# Mutating a minibinder against Trafficking protein particle complex subunit 2-like protein

The target is Trafficking protein particle complex subunit 2-like protein from *Mesorhabditis*.

Target sequence: MINPGNGALCISIVGKENARLWSGLSDDASRVVCEVELFAHVSLDIVDERATKATENYLGQVYSDHLYKCFAYVSSTGVKFVLVTDSKSQGLRDSEMRAIFKKLHHAYCNAISNPFYVVGQPIKSKHLTEAAKQIFAQ

Starting binder sequence: SRLRRERARLIREVRRRLRRLQRNRLATRSERRVLRRVQREANAIARNPGADLAEAIRPLRAMYLFLRHLERRLRRRAQ

Co-folded model of the target and the binder:
């Protein structure tokens, strides 16, 4: 059975031209993978628009419909982090959502610290996988 | 039935838009990769006419909306 939780379904980290750098899905998203991933792609258009006017990295909720919400964070280097949640779950407080993106950004920075990492390449990282697992478990 | 007609309509709409978008030279590599995945999923749904209609329609609507958004984004790039 699905455990009560924060409703998180999908985490995506994308770079230049929305190149996928890393992604993860909760077990709860297994029957709706197509819908959730496409919702995230639609939301990225709005992230691009919001980022041009943003005064901080955390963008908050950038898009929603009756099924899903998308929250976003854009790093100083232009890397986009998105989290898709179920619209019906009681949401996370603003501080909790910011903590999620701080955790993801930290794991991302750890993953790319390798001096041979080439910007724009897909990321393989146990730290990101573990961070995502913890986020989906909350 | 109404749902059967809606499924058929969505498949046609999704396929028509895919054909146009896959030829659009302004689409990024990432966008073209998503288009190929949408094509595979739409074809899988079309090949299974006996599946639950509501279960088929839900992802087709998501594909339709995404393709509409991508068309608008690409038109903006052309300006």
């Amino acid at each position: 059975m699905i455990n009560p939780g924060n409703g998180a379904l999908c985490i995506s980290i994308v770079g230049k031209e929305n190149a996928r750098l890393w992604s993860g899905l909760s077990d709860d998203a297994s029957r709706v993978v197509c819908e959730v991933e496409l919702f995230a792609h639609v939301s990225l258009d709005i992230v691009d628009e919001r980022a041009t006017k943003a005064t901080e990295n955390y963008l908050g909720q950038v898009y929603s419909d009756h099924l899903y919400k998308c929250f976003a964070y854009v790093s100083s280097t232009g890397v986009k982090f998105v989290l898709v949640t179920d619209s019906k779950s009681q949401g996370l407080r603003d501080s909790e959502m910011r903590a999620i993106f701080k955790k993801l950004h930290h794991a991302y920075c750890n993953a790319i610290s390798n001096p041979f990492y080439v910007v724009g390449q897909p990321i393989k990282s146990k730290h990101l996988t573990e961070a995502a697992k913890q986020i989906f478990a909350q | 039935s109404r749902l059967r007609r809606e499924r058929a309509r969505l498949i046609r709409e999704v396929r028509r838009r895919l054909r146009r978008l896959q030829r659009n030279r302004l689409a990024t590599r990432s966008e073209r990769r998503v288009l190929r995945r949408v094509q595979r999923e739409a074809n899988a749904i079309a090949r299974n006419p006996g599946a639950d209609l509501a279960e088929a329609i839900r992802p087709l609507r998501a594909m339709y909306l995404f393709l509409r958004h991508l068309e608008r984004r690409l038109r903006r790039r052309a300006q």

Every structure and change in binding described here is a computational prediction rather than a measurement.

## 1. p.Arg73Leu

How is predicted binding affected by p.Arg73Leu? Negatively. The mutation replaces a long, positively charged side chain in the binder's third helix with a shorter, hydrophobic one. Neither design can be placed reliably on the target, so no contact explains the decline. The starting design remains the parent, meaning the best design so far, from which the next variant is made.

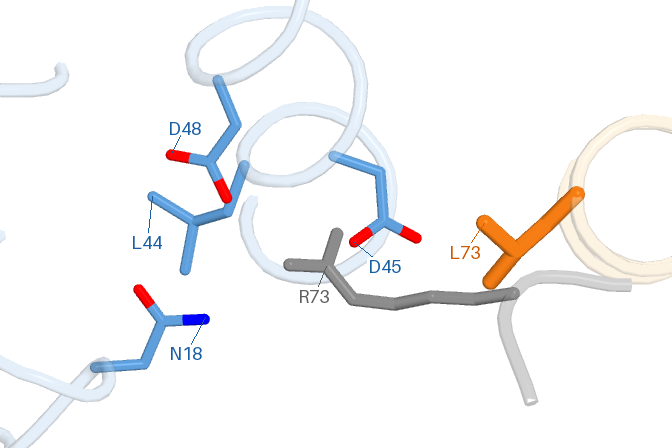
Close-up of p.Arg73Leu, with the old side chain in gray, the new one in orange, and target residues Asn18, Leu44, Asp45 and Asp48 in blue. Throughout, dashed lines are the polar contacts of just the one model drawn; the discussion ignores those that don't recur across predictions.

## 2. p.Val34Tyr

Should we expect p.Val34Tyr to boost binding? No, expect a decline. A compact, branched side chain in the binder's second helix becomes a large aromatic one. How the binder sits is uncertain both before and after, which leaves the cause open. Valine stays.

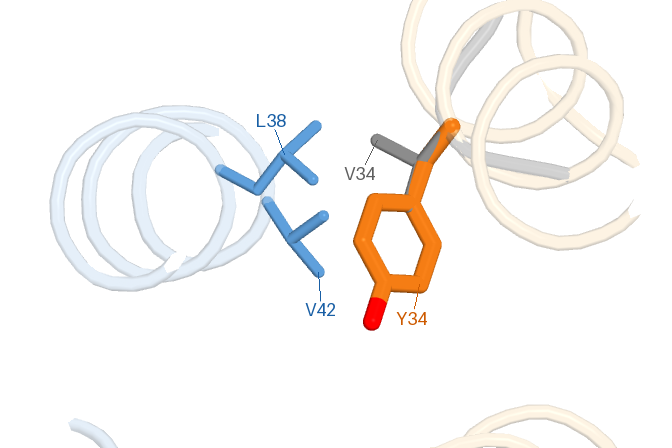
The p.Val34Tyr site with target Leu38 and Val42, the old binder overlaid on the new pose.

## 3. p.Phe66Gln

True or false: the p.Phe66Gln variant is predicted to bind less tightly than the parent. True, its modelled binding is weaker. The binder's third helix trades a hydrophobic ring for a polar amide. That may remove a useful packing surface, but neither design has a dependable docking arrangement to check this against.

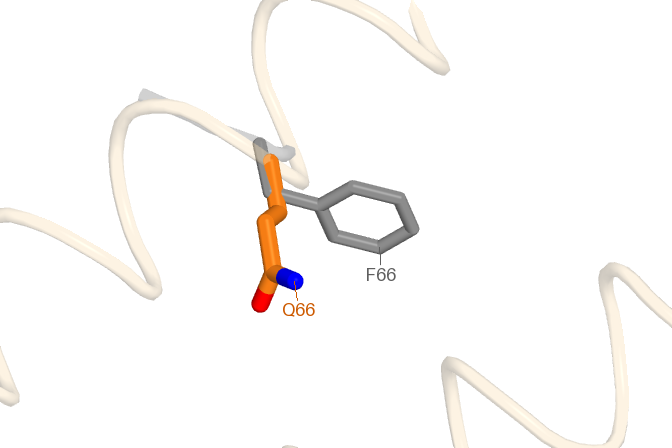
The p.Phe66Gln site, with the old binder overlaid on the new pose and no target residue near enough to draw.

## 4. p.Arg37Met, p.Phe66Tyr and p.His69Arg

How do p.Arg37Met, p.Phe66Tyr and p.His69Arg together affect predicted binding? Positively, and this variant becomes the parent.

Where the placement was uncertain, there is now a defined interface. Binder Met37, in the second helix, rests against target Glu37 and Leu38. In the binder's third helix, Tyr66 meets target Leu38 and Arg69 lies against target Val42.

Methionine's flexible chain, tyrosine's ring and arginine's hydrocarbon stem all plausibly suit these hydrophobic spots on a target helix. Because the mutations arrive together, none can be given the credit alone.

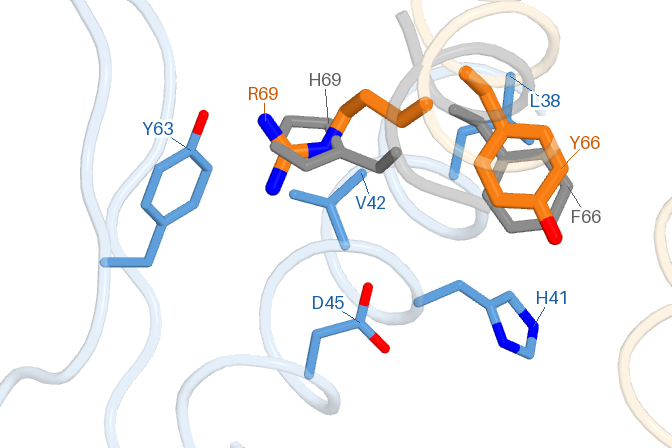
The p.Phe66Tyr and p.His69Arg sites with target Leu38, His41, Val42, Asp45 and Tyr63.

## 5. p.Glu41Gln

Is p.Glu41Gln likely to strengthen binding? No, a decline is predicted. In the parent's second helix, Glu41 sits against target Cys34. Glutamine has nearly the same shape without the charge, yet the variant has no clear position on the target. The charge may matter, although a contact with cysteine does not explain why.

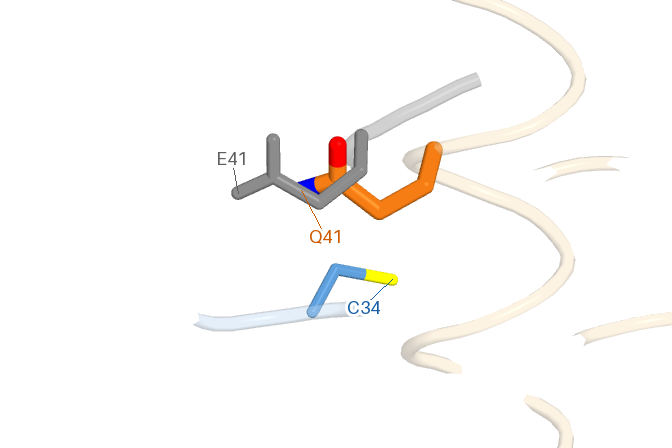
The p.Glu41Gln site with target Cys34.

## 6. p.Arg33Ile

True or false: p.Arg33Ile weakens predicted binding relative to the parent. True, it is expected to bind less tightly. Binder Arg33, in the second helix, lies near target Arg20, putting positive charges close together. Isoleucine removes that pairing, but the binder's placement becomes unreliable. A branched hydrophobic residue may be a poor match for this polar setting.

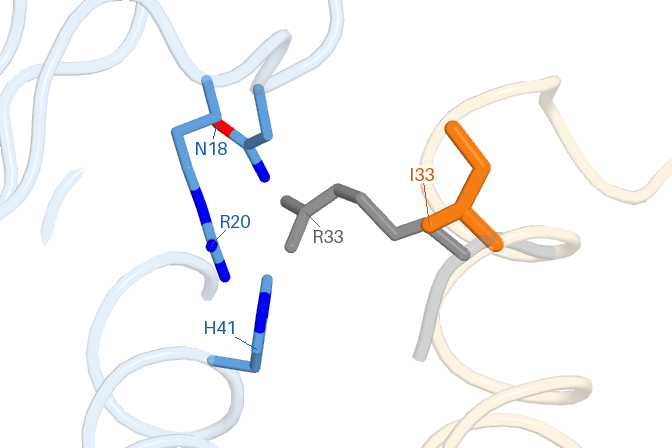
The p.Arg33Ile site with target Asn18, Arg20 and His41.

## 7. p.Val34Gln

What does p.Val34Gln do to modelled binding? It weakens it greatly. Binder Val34 fits against target His41 in the parent, whereas the glutamine variant cannot be docked with confidence. Tyrosine also fared worse here, in the starting design, which suggests that this position prefers a small hydrophobic side chain to a longer or bulkier one.

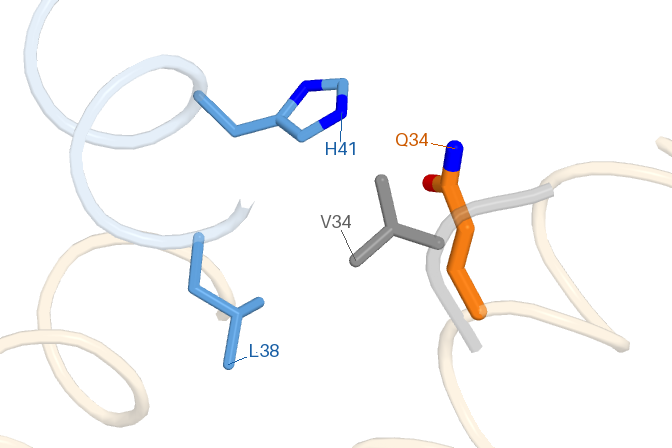
The p.Val34Gln site with target Leu38 and His41.

## 8. p.Ala62Gly

Should we expect tighter binding from p.Ala62Gly? No, expect a steep decline. Binder Ala62, in the third helix, nestles against target Glu35, and with glycine no trustworthy arrangement emerges. Glycine removes the methyl group and makes the backbone more flexible, so lost packing, a less stable helix or both could be responsible.

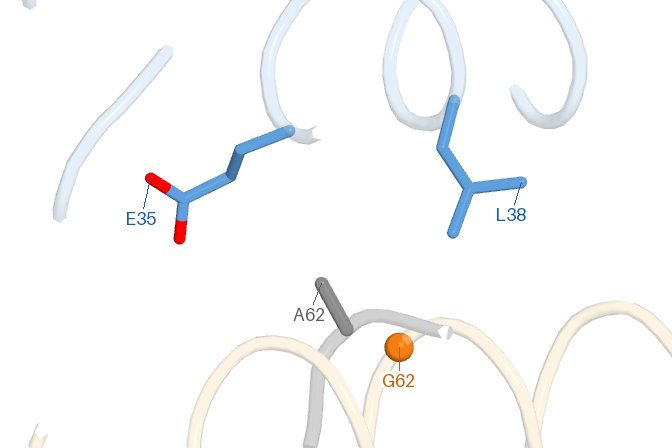
The p.Ala62Gly site with target Glu35 and Leu38.

## 9. p.Met37Leu

True or false: the p.Met37Leu variant has lower predicted affinity than the parent. True, and by a wide margin. Binder Met37 lies across target Glu37 and Leu38, while leucine leaves the binding mode unresolved. Both residues are hydrophobic, so shape is the likely difference: slender methionine may reach a surface that shorter, forked leucine cannot.

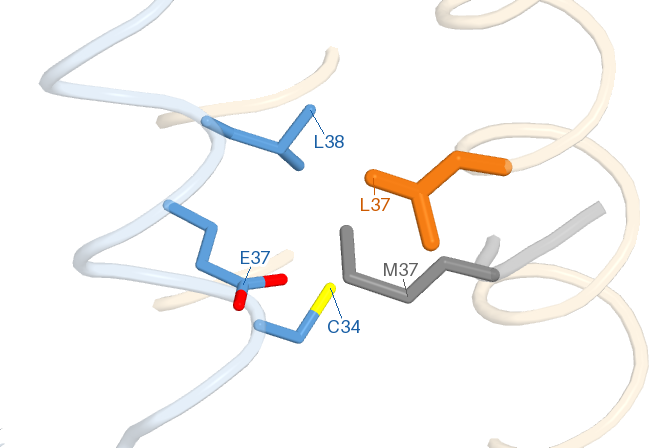
The p.Met37Leu site with target Cys34, Glu37 and Leu38.

## 10. p.Met37His, p.Tyr66Trp and p.Arg69Tyr

How does computed binding respond to p.Met37His, p.Tyr66Trp and p.Arg69Tyr together? It falls sharply. The parent's residues at these positions cover target Glu37, Leu38 and Val42, but the variant finds no convincing fit. Rigid rings replace flexible chains at binder positions 37 and 69, and the ring at 66 grows. Crowding is plausible, though no single mutation can be blamed.

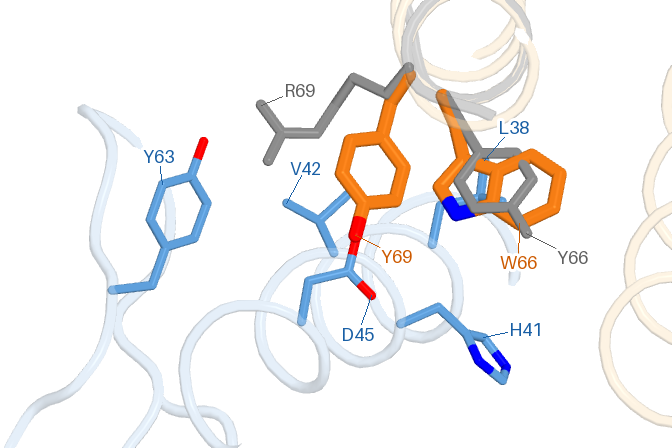
The p.Tyr66Trp and p.Arg69Tyr sites with target Leu38, His41, Val42, Asp45 and Tyr63, the variant overlaid on the parent's pose.

## 11. p.Thr28Ile

Should we expect p.Thr28Ile to improve binding? Yes, a boost is predicted. Thr28, in a binder loop, makes no consistent contact with the target, but isoleucine leans against target Glu17, also in a loop. Nearby, binder Ser30 shifts its hydrogen bond from the backbone of target Asn18 to that of target Glu17.

Even glutamate has a nonpolar stem, and isoleucine may gain by covering it. This variant becomes the parent.

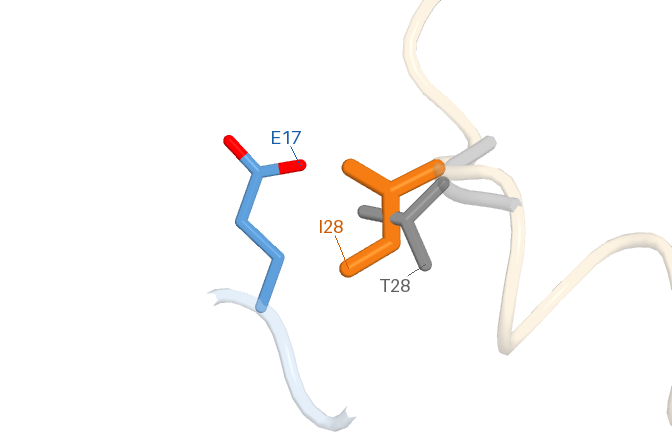
The p.Thr28Ile site with target Glu17.

## 12. p.Pro59Thr

True or false: p.Pro59Thr is expected to loosen the parent's hold on the target. True, predicted binding drops. Pro59, in the binder's third helix, touches target Glu35, while threonine touches target Cys34. Farther along, binder Arg73 stops packing against target Asp45. Proline's rigid ring may help set how this whole helix meets the target.

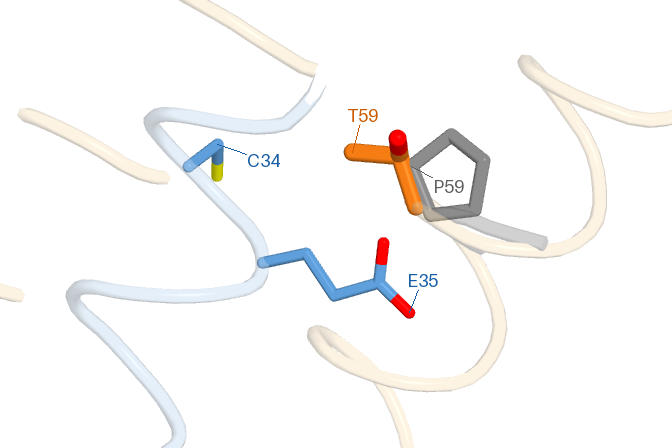
The p.Pro59Thr site with target Cys34 and Glu35.

## 13. p.Glu41Asn

How is predicted binding affected by p.Glu41Asn? Very negatively. The shorter, neutral asparagine still contacts target Cys34, as glutamate does, but binder Arg73 loses its packing against target Asp45. These contacts do not readily explain so large a drop. Since glutamine also fared worse, glutamate's charge probably helps here, and perhaps its length does too.

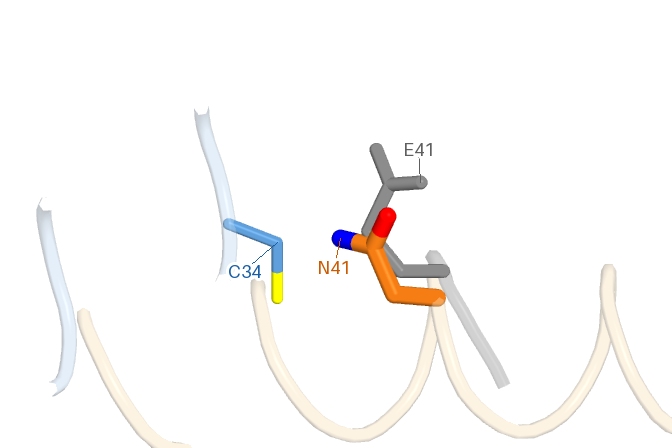
The p.Glu41Asn site with target Cys34.

## 14. p.Arg73Tyr

Can we expect p.Arg73Tyr to boost binding? No, expect a large decline. Binder Arg73 both lies against target Asp45 and forms a salt bridge with it. Tyrosine instead contacts target His66, and the binder sits differently on the target. A neutral ring cannot replace that charge pairing, which may help hold the parent in position.

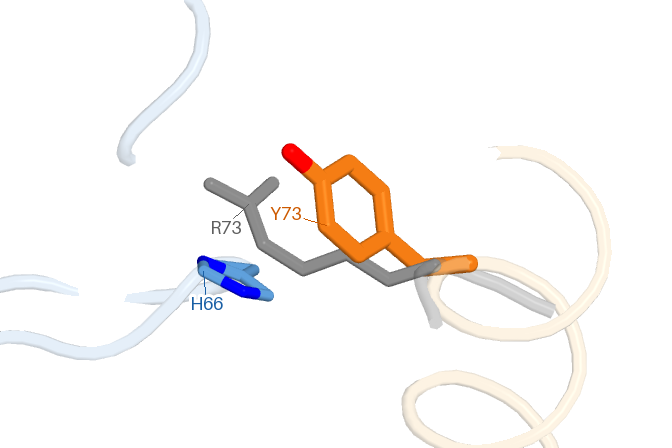
The p.Arg73Tyr site with target His66, the old binder overlaid on the new pose.

## 15. p.Leu65Val

True or false: the p.Leu65Val variant is modelled to bind less tightly than the parent. False; it is predicted to bind more tightly, and it becomes the parent.

Neither side chain at this third-helix position keeps contact with the target. However, neighboring binder Tyr66 now also reaches target His41 and Val42. Meanwhile, packing is lost between binder Pro59 and target Glu35, and between binder Arg73 and target Asp45. The benefit appears indirect, with the smaller valine perhaps letting the tyrosine settle closer to the target.

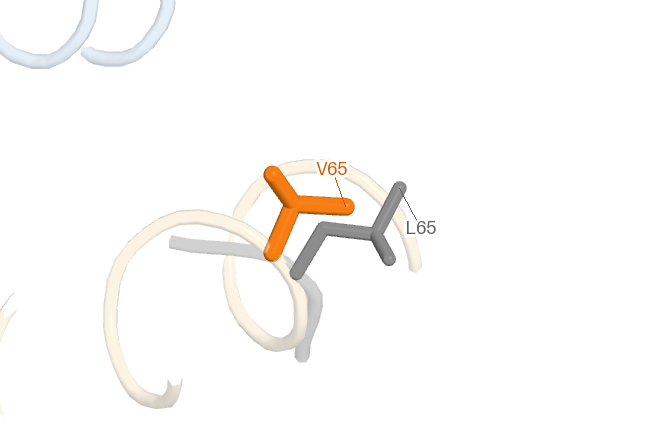
The p.Leu65Val site, with no target residue near enough to draw.

## 16. p.Arg33Glu

How does p.Arg33Glu affect computed binding? Positively, and the mutation is kept. Binder Arg33 sits near the like-charged target Arg20, whereas glutamate makes no lasting target contact, so a salt bridge is not the explanation.

Isoleucine also removed the positive charge, in an earlier parent, and fared worse. Relief of repulsion alone therefore seems insufficient. Glutamate may help because it also stays polar, suits a helix and offers longer-range attraction.

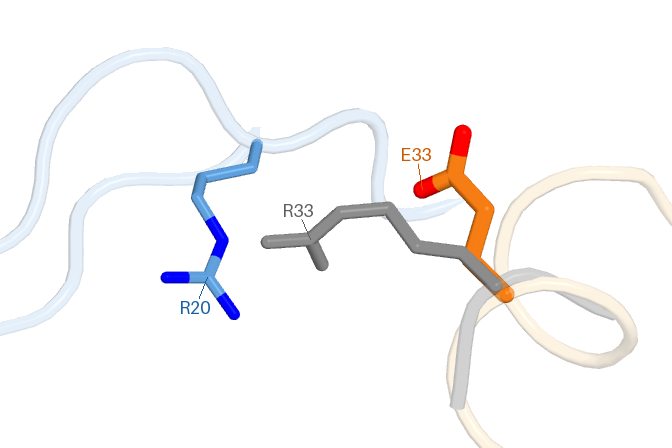
The p.Arg33Glu site with target Arg20.

## What this target wants from a binder

Variant 16 is the best design overall, with a confidently modelled interface and far better predicted binding than the start. It carries p.Thr28Ile, p.Arg33Glu, p.Arg37Met, p.Leu65Val, p.Phe66Tyr and p.His69Arg.

Final binder sequence: SRLRRERARLIREVRRRLRRLQRNRLAIRSEREVLRMVQREANAIARNPGADLAEAIRPLRAMYVYLRRLERRLRRRAQ

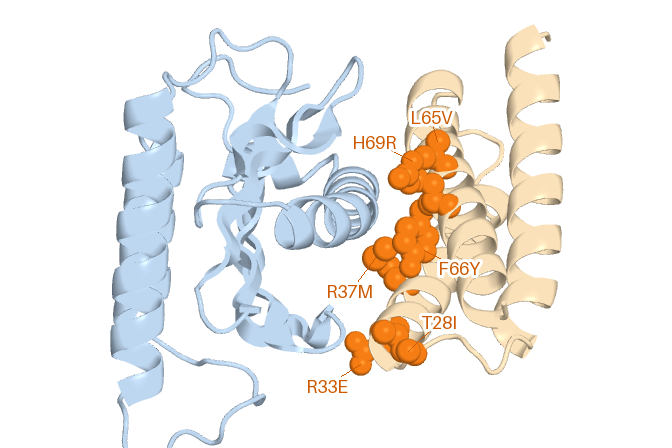
The final complex, with the target in pale blue, the binder in pale orange and side chains that differ from the start as orange spheres.

The predictions favor close packing around target Leu38, His41 and Val42. Binder Tyr66 spans this patch with its ring. Around it, the binder sets compact Val34 against target His41, flexible Met37 and Met63 against target Leu38, and long Arg69 against target Val42.

On either side, they favor positive partners for the target's acids: binder Arg58 forms a salt bridge with target Glu35, and binder Arg73 with target Asp45. The binder's small Ala62 and rigid Pro59 also touch target Glu35 in the final model, while binder Pro59 and the acidic binder Glu41 meet target Cys34.

At target Glu17, the preferred arrangement pairs hydrophobic binder Ile28 with a hydrogen bond from binder Ser30 to the target backbone. Away from direct contact, the predictions favor glutamate at binder position 33 and valine at 65.

In the binder, they argue against larger residues at 34, leucine at 37, isoleucine at 33, neutral amides at 41, threonine at 59, glycine at 62 and losing the charge at 73. Glutamine at 66 and the combined ring substitutions at 37, 66 and 69 are also disfavored, for less certain reasons.